How does a binder grip a surface where greasy side chains lie beside charged ones? It must cover the hydrocarbon without stranding a charge away from water or a partner. That is the problem posed by this largely helical site on a Nitrospiraceae protein, the light-independent protochlorophyllide reductase subunit B-like C-terminal domain-containing protein.

Target sequence: MMRCTCGSDFRCEVLEEWEDGQILLRYRCNRCGFRVGIETDDRKGGVLFDNPVWTDEARHRLERLPPYVGPLVRQDVEDYADRNGLTVISTDVMTEAGNQGMVSWHPEAKQRLSRVPGPVRAMARVELERTAQDRGLSEVTVELMEEIKARYFGMAAPRS

Starting binder, an 87-residue minibinder: QKIKYKFMPRFAMMIFFAAEKFTEENEDEEAEEELDEIILEVLDEAIEIIEDPDLSEEDMPELLQEILKKLIEKLEELKEKNEENEQ

This is the structural model for those sequences.
């Protein structure tokens, strides 16, 4: 926490992404309004924060998501960042978190998922990808979807 | 509070499978519009429970299971209504 010479605390009001992992921090004194700019990078800048922080660009990307999707994405990205020792969450970190599973979709399975409204589709996709990943699979297939469906609805599933 | 959303991916997957089963058994366009309304209504109810500060994380699986049960009942009622209209 940075303290102003007037005796009050600074508040971080800007956290902008620049090229090549550079970030700009701007602090403003709560009392006198004095501003301090800090140029650093995502690893060094992280020491200024005790908790994960999202750059302005990353936060804007998160805020464009539907309300019920945004919190799920936030949690997934923050979990990814924690596992990788990252405190500053940039748009690059969001992209990396989304790519970490590397689970592809068979076209027919992807088409089946498109039959529901977008909010449900986005969340169901997350769970199906996690399930495939947990089983060591590289692809979500129709067979996997049928197996999971049968398990949750208590049906004795035909084997294919 | 922030952790309560961890239940939503599995819950949404269950909604998806229930909706898919209904769609495969019913190809009526009017039923599909009513299905979407039911899905979004059920999703909103789940969000209200998740965002309720008075409800604990320990209660979430049971509460969401009850909402899923309501969804299944509503889908069964919708299916019966459509079968009557086809006769």
């Amino acid at each position: 926490m940075m303290r102003c010479t007037c005796g009050s605390d600074f508040r971080c009001e800007v956290l902008e992404e620049w090229e090549d992992g550079q970030i700009l921090l701007r602090y403003r004194c709560n009392r006198c309004g004095f501003r301090v700019g800090i140029e650093t990078d995502d690893r060094k800048g992280g020491v200024l924060f005790d908790n994960p922080v999202w750059t302005d660009e990353a936060r804007h990307r998160l805020e464009r998501l539907p309300p019920y999707v945004g919190p799920l994405v936030r949690q997934d990205v923050e979990d990814y960042a924690d596992r990788n020792g990252l405190t500053v969450i940039s748009t690059d970190v969001m992209t990396e978190a989304g790519n970490q599973g590397m689970v592809s979709w068979h076209p027919e399975a992807k088409q089946r998922l498109s039959r529901v409204p977008g909010p449900v589709r986005a969340m169901a996709r997350v769970e199906l990808e996690r399930t495939a990943q947990d089983r060591g699979l590289s692809e979500v297939t129709v067979e996997l979807m049928e197996e999971i469906k049968a398990r949750y609805f208590g049906m004795a599933a035909p084997r294919s | 509070q922030k952790i309560k959303y961890k239940f939503m991916p599995r819950f949404a997957m269950m909604i998806f499978f229930a909706a898919e089963k209904f769609t495969e058994e019913n190809e009526d366009e009017e039923a599909e519009e009513e299905l979407d309304e039911i899905i979004l209504e059920v999703l909103d109810e789940a969000i209200e429970i998740i965002e309720d500060p008075d409800l604990s994380e320990e209660d979430m699986p049971e509460l969401l299971q009850e909402i899923l049960k309501k969804l299944i009942e509503k889908l069964e009622e919708l299916k019966e209504k459509n079968e009557e209209n086809e006769q």

All structures and outcomes here are computed predictions, plausible but untested by experiment. Each mutant is made from, and compared with, the template, meaning the best binder so far. Mutations always refer to the binder.

## Mutant 1: M13F

Tell me if M13F compromises binding.

Yes, predicted binding suffers. In helix 1, the binder's M13 nestles among target A124, E127, L128, I148 and Y152. With phenylalanine, the model finds no reliable placement, suggesting that this pocket suits a flexible chain better than a rigid ring.

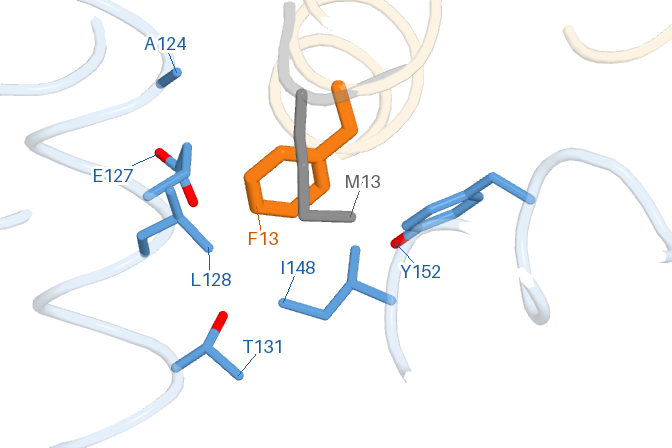
M13F near target A124, E127, L128, I148 and Y152, with the old side chain gray, the new one orange and target residues blue. The close-ups each come from a single predicted structure, whose polar contacts are dashed; the discussion ignores those that don't recur across predictions.

## Mutant 2: Y5R

Which direction does affinity move with Y5R?

Upward, in the model. The helix 1 tyrosine rests on target P71, whereas arginine lies near target R74, a like charge that hardly explains the gain. The binder also shifts: its F16 trades target R112 for A124, and its L35 reaches target P117. Y5R joins the template.

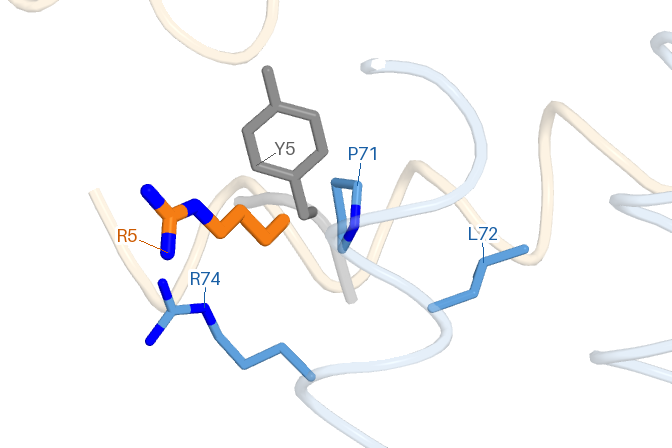
Y5R with target P71, L72 and R74.

## Mutant 3: E20D and Q65M

How would binding shift if the binder took on E20D and Q65M?

It would likely weaken. Shortening the acid in helix 1 preserves its salt bridge to target R112, but loses packing there and puts it near the negative target E146. The binder shifts too. Position 65, in helix 3, makes no lasting contact either way, so E20D is the likelier, though unproven, cause.

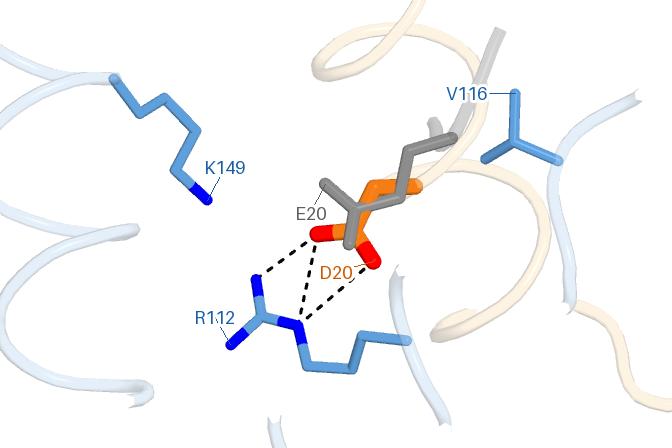
E20D with target R112, V116 and K149.

## Mutant 4: M8W and L40V

How's binding affected by M8W and L40V?

Positively, the model predicts. The helix 1 methionine touches only target M123; tryptophan adds Y68, P71 and L72 and hydrogen-bonds to the Y68 backbone. In helix 2, valine gives up leucine's packing on target Y68 and P119, merely grazing Y68. The broad ring plausibly drives the gain, but the mutations are tested together, and both are kept.

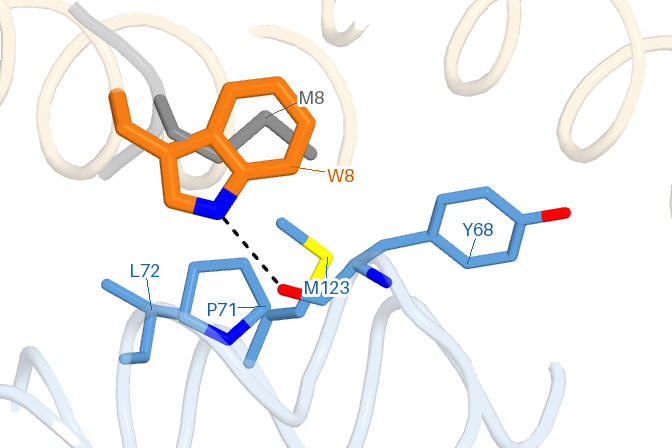
M8W with target Y68, P71, L72 and M123.

## Mutant 5: E20W

Tell me if E20W compromises binding.

Yes, severely, by prediction. The binder's glutamate lies against target R112 and V116 and pairs with the arginine's charge. Tryptophan is bulky and cannot form that salt bridge, which may be why no convincing complex emerges.

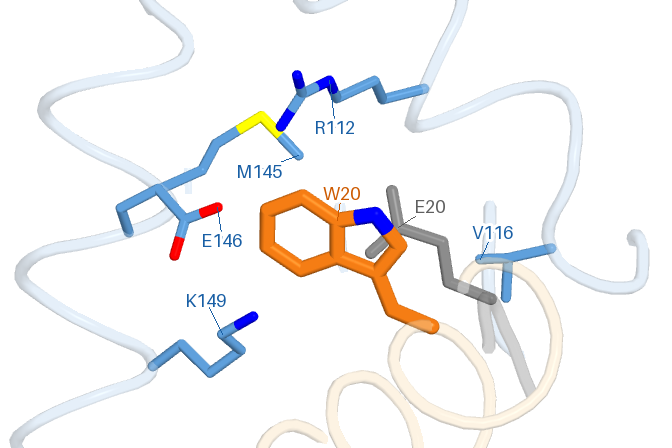
E20W with target R112, V116, M145, E146 and K149.

## Mutant 6: D44F

Which direction does affinity move with D44F?

Sharply downward, in the model. The helix 2 aspartate touches and hydrogen-bonds to target Y68. Phenylalanine lies on target P67 instead, and the binder's W8 also loses its bond to the Y68 backbone. Extra hydrophobic surface apparently cannot replace these polar links.

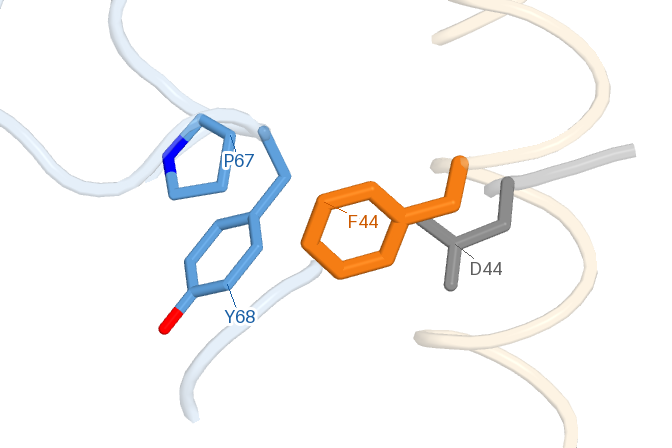
D44F with target P67 and Y68.

## Mutant 7: L43M

How would binding shift if the binder took on L43M?

It would likely weaken greatly. Both side chains reach from helix 2 to target Y68 and M123, but the neighbors suffer. Binder W8 loses target L72 and its hydrogen bond to Y68, while binder D44 stops packing on Y68. Leucine's branched shape may hold this cluster in place.

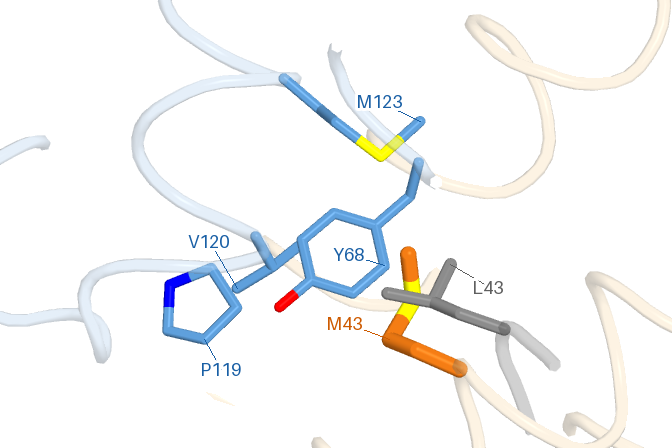
L43M with target Y68, P119, V120 and M123.

## Mutant 8: E24N

How's binding affected by E24N?

Hardly at all, the model suggests. The helix 1 glutamate has no steady partner here, and asparagine gains a hydrogen bond to target R115. Such a peripheral bond may be worth little more than bonds to water. The template keeps E24.

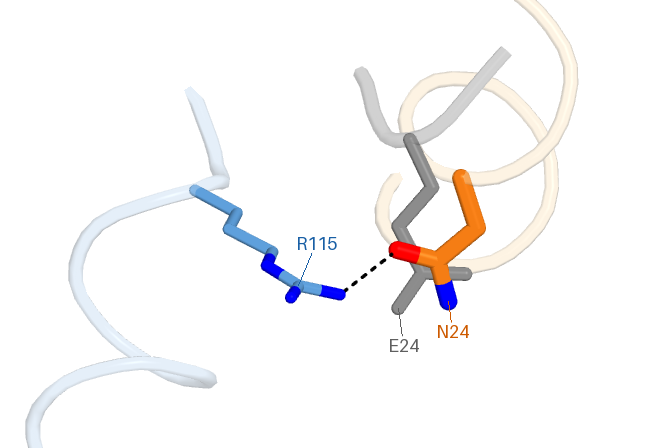
E24N with target R115.

## Mutant 9: W8L, D44K and I47V

Tell me if W8L, D44K and I47V together compromise binding.

Yes, predicted binding drops steeply. Leucine retains target L72 and M123 but loses P71 and Y68, hydrogen bond included. Lysine abandons the aspartate's bond to target Y68. In helix 2, valine only brushes target Y68 and P71, where isoleucine packs on P67. The weakened hold on Y68 is a plausible cause, though no single mutation can be blamed.

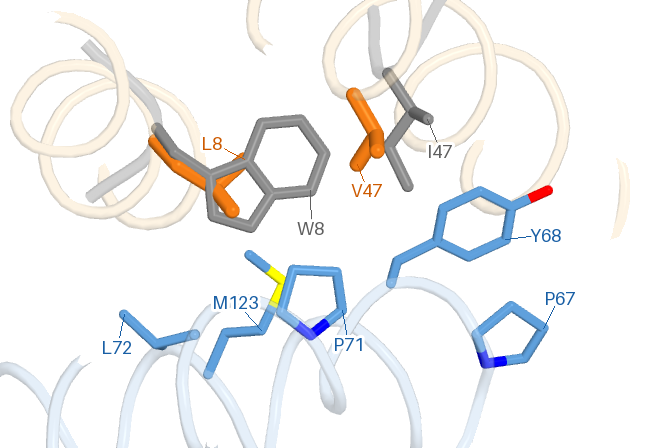
W8L and I47V with target P67, Y68, P71, L72 and M123.

## Mutant 10: A18P

Which direction does affinity move with A18P?

Nowhere much, by prediction. Alanine makes no persistent contact, while proline meets target F153 and binder E24 settles against target R115. Proline tends to strain helices, so a cost within helix 1 might offset these additions. The template is unchanged.

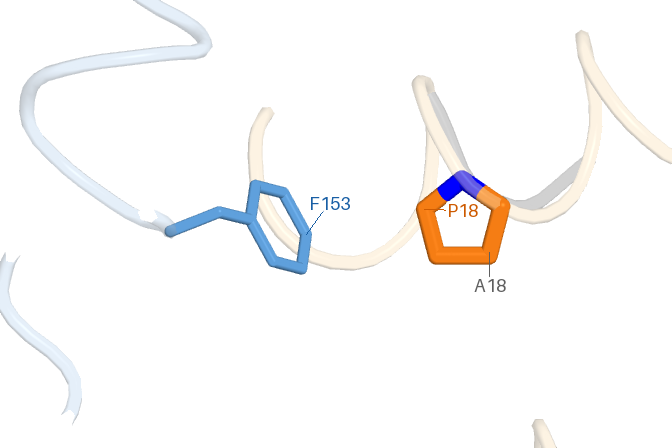
A18P with target F153.

## Mutant 11: I15V

How would binding shift if the binder took on I15V?

It would probably not shift. Both branched side chains reach target V120 from helix 1, so isoleucine's extra carbon seems dispensable. The template retains I15.

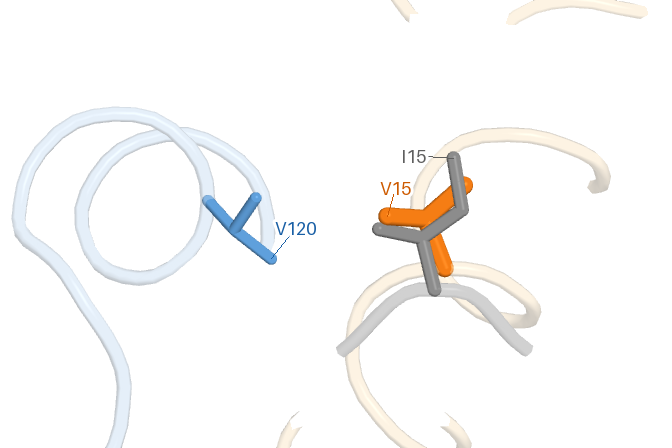
I15V with target V120.

## Mutant 12: P9A, A18S and D36E

How's binding affected by P9A, A18S and D36E?

Favorably, in the model. In helix 1, alanine keeps proline's contact with target E127 but releases L72, and serine skims target F153. In helix 2, the longer glutamate touches target P119 as well as P117. Meanwhile, binder R5 gains packing on target L72 and salt bridges to D76 and E127. Removing proline may let the helix settle, but the credit cannot be divided. All three enter the template.

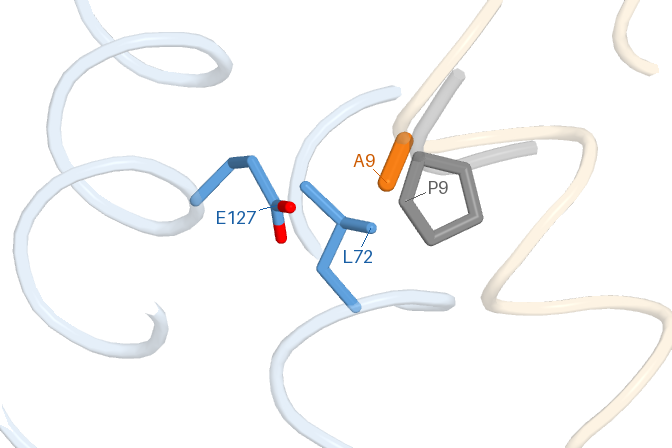
P9A with target L72 and E127.

## Mutant 13: L35V

Tell me if L35V compromises binding.

Yes, predicted binding weakens. Valine still touches target P117 from helix 2, as leucine does, but binder A19 loses target V116. The shorter, less helix-friendly residue may support the neighboring packing less well.

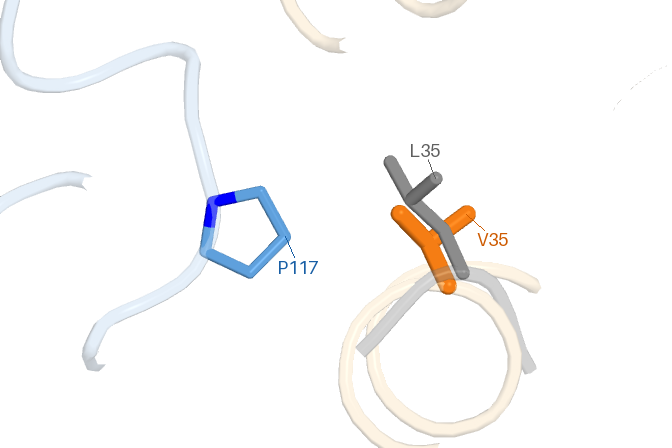
L35V with target P117.

## Mutant 14: L43Q

Which direction does affinity move with L43Q?

Downward, the model predicts. Glutamine keeps target Y68 but loses M123, which binder F11 now touches. As with methionine at this position, binder W8 loses its hydrogen bond, again suggesting that an unbranched chain is a poor stand-in for leucine.

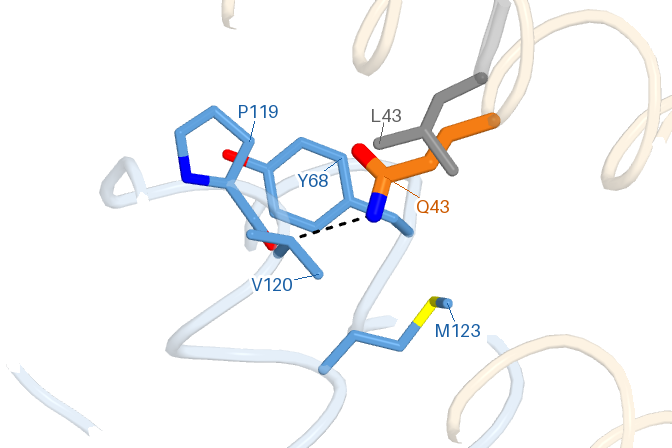
L43Q with target Y68, P119, V120 and M123.

## Mutant 15: E20V

How would binding shift if the binder took on E20V?

It would likely weaken. Valine still touches target R112 but forfeits glutamate's salt bridges to R112 and R115. Binder E24 also loses its bridge to R115, though binder F17 gains target M145. Taken with the aspartate and tryptophan mutants, this suggests that position 20 needs both charge and reach.

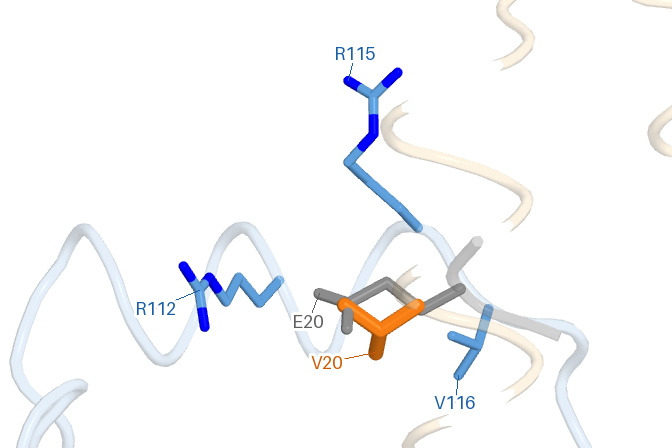
E20V with target R112, R115 and V116.

## Mutant 16: Q1S

How's binding affected by Q1S?

Positively, by prediction. At the binder's N-terminal tip, glutamine scarcely meets target Q75, whereas serine forms a backbone hydrogen bond with it. A smaller side chain may let the main chain approach more closely. Q1S is carried forward.

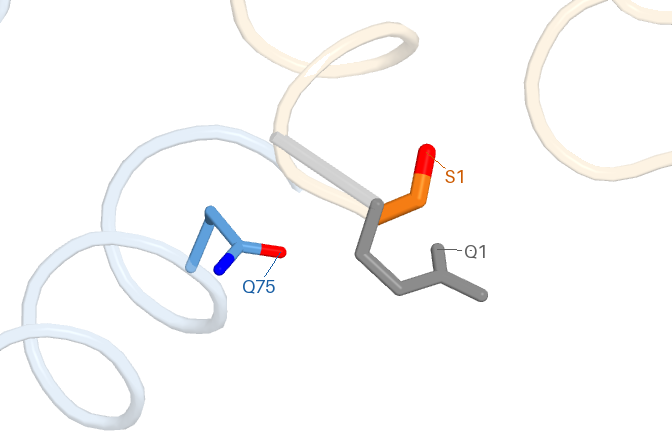
Q1S with target Q75.

## Mutant 17: R5Y

Tell me if R5Y compromises binding.

Yes, the model has it weakening. Despite nearby target R130, arginine bridges to target D76 and E127 and packs on L72 and Q75. Tyrosine lies on P71 and Q75 without those bridges, and binder S1 and K2 lose their backbone bonds to Q75. Added packing by binder W8 and F17 apparently cannot compensate.

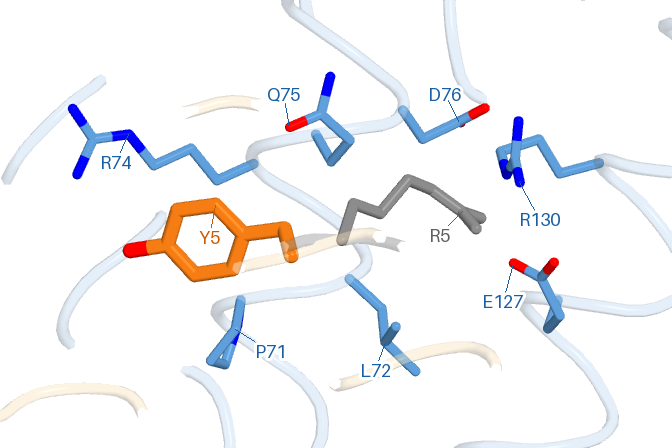
R5Y with target P71, L72, Q75, D76, E127 and R130.

## What the predictions favor

The best design is mutant 16, carrying Q1S, Y5R, M8W, P9A, A18S, D36E and L40V. It is predicted to bind far better than the starting binder, with a confidently modelled interface.

Final sequence: SKIKRKFWARFAMMIFFSAEKFTEENEDEEAEEELEEIIVEVLDEAIEIIEDPDLSEEDMPELLQEILKKLIEKLEELKEKNEENEQ

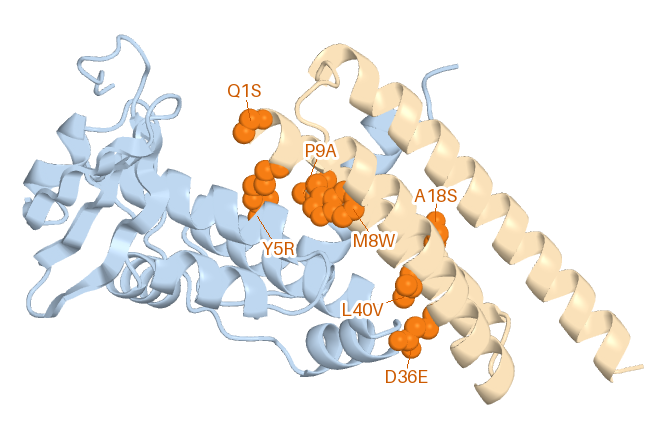
The final complex, with the target pale blue, the binder pale orange and side chains that differ from the start as orange spheres.

The predictions favor a hydrophobic center, with binder M13 in the pocket lined by target A124, L128, I148 and Y152. Beside it, binder F16, never mutated here, covers target L113, V116 and M145. Around target Y68 and M123, they favor the binder's tryptophan at 8, leucine at 43 and hydrogen-bonding aspartate at 44. Leucine at 35 suits target P117.

At the edges, the model prefers long, complementary charges: binder R5 for target D76 and E127, and binder E20 for target R112. A small serine at position 1 suits target Q75, while binder positions 15, 18 and 24 tolerate the changes tried.

The changes to avoid are aromatic rings at 13, 20 or 44, unbranched replacements at 43, a shorter chain at 35, and loss of charge at 5 or 20. Even a conservative swap can be costly in the model when it disturbs a neighbor's hold on the target.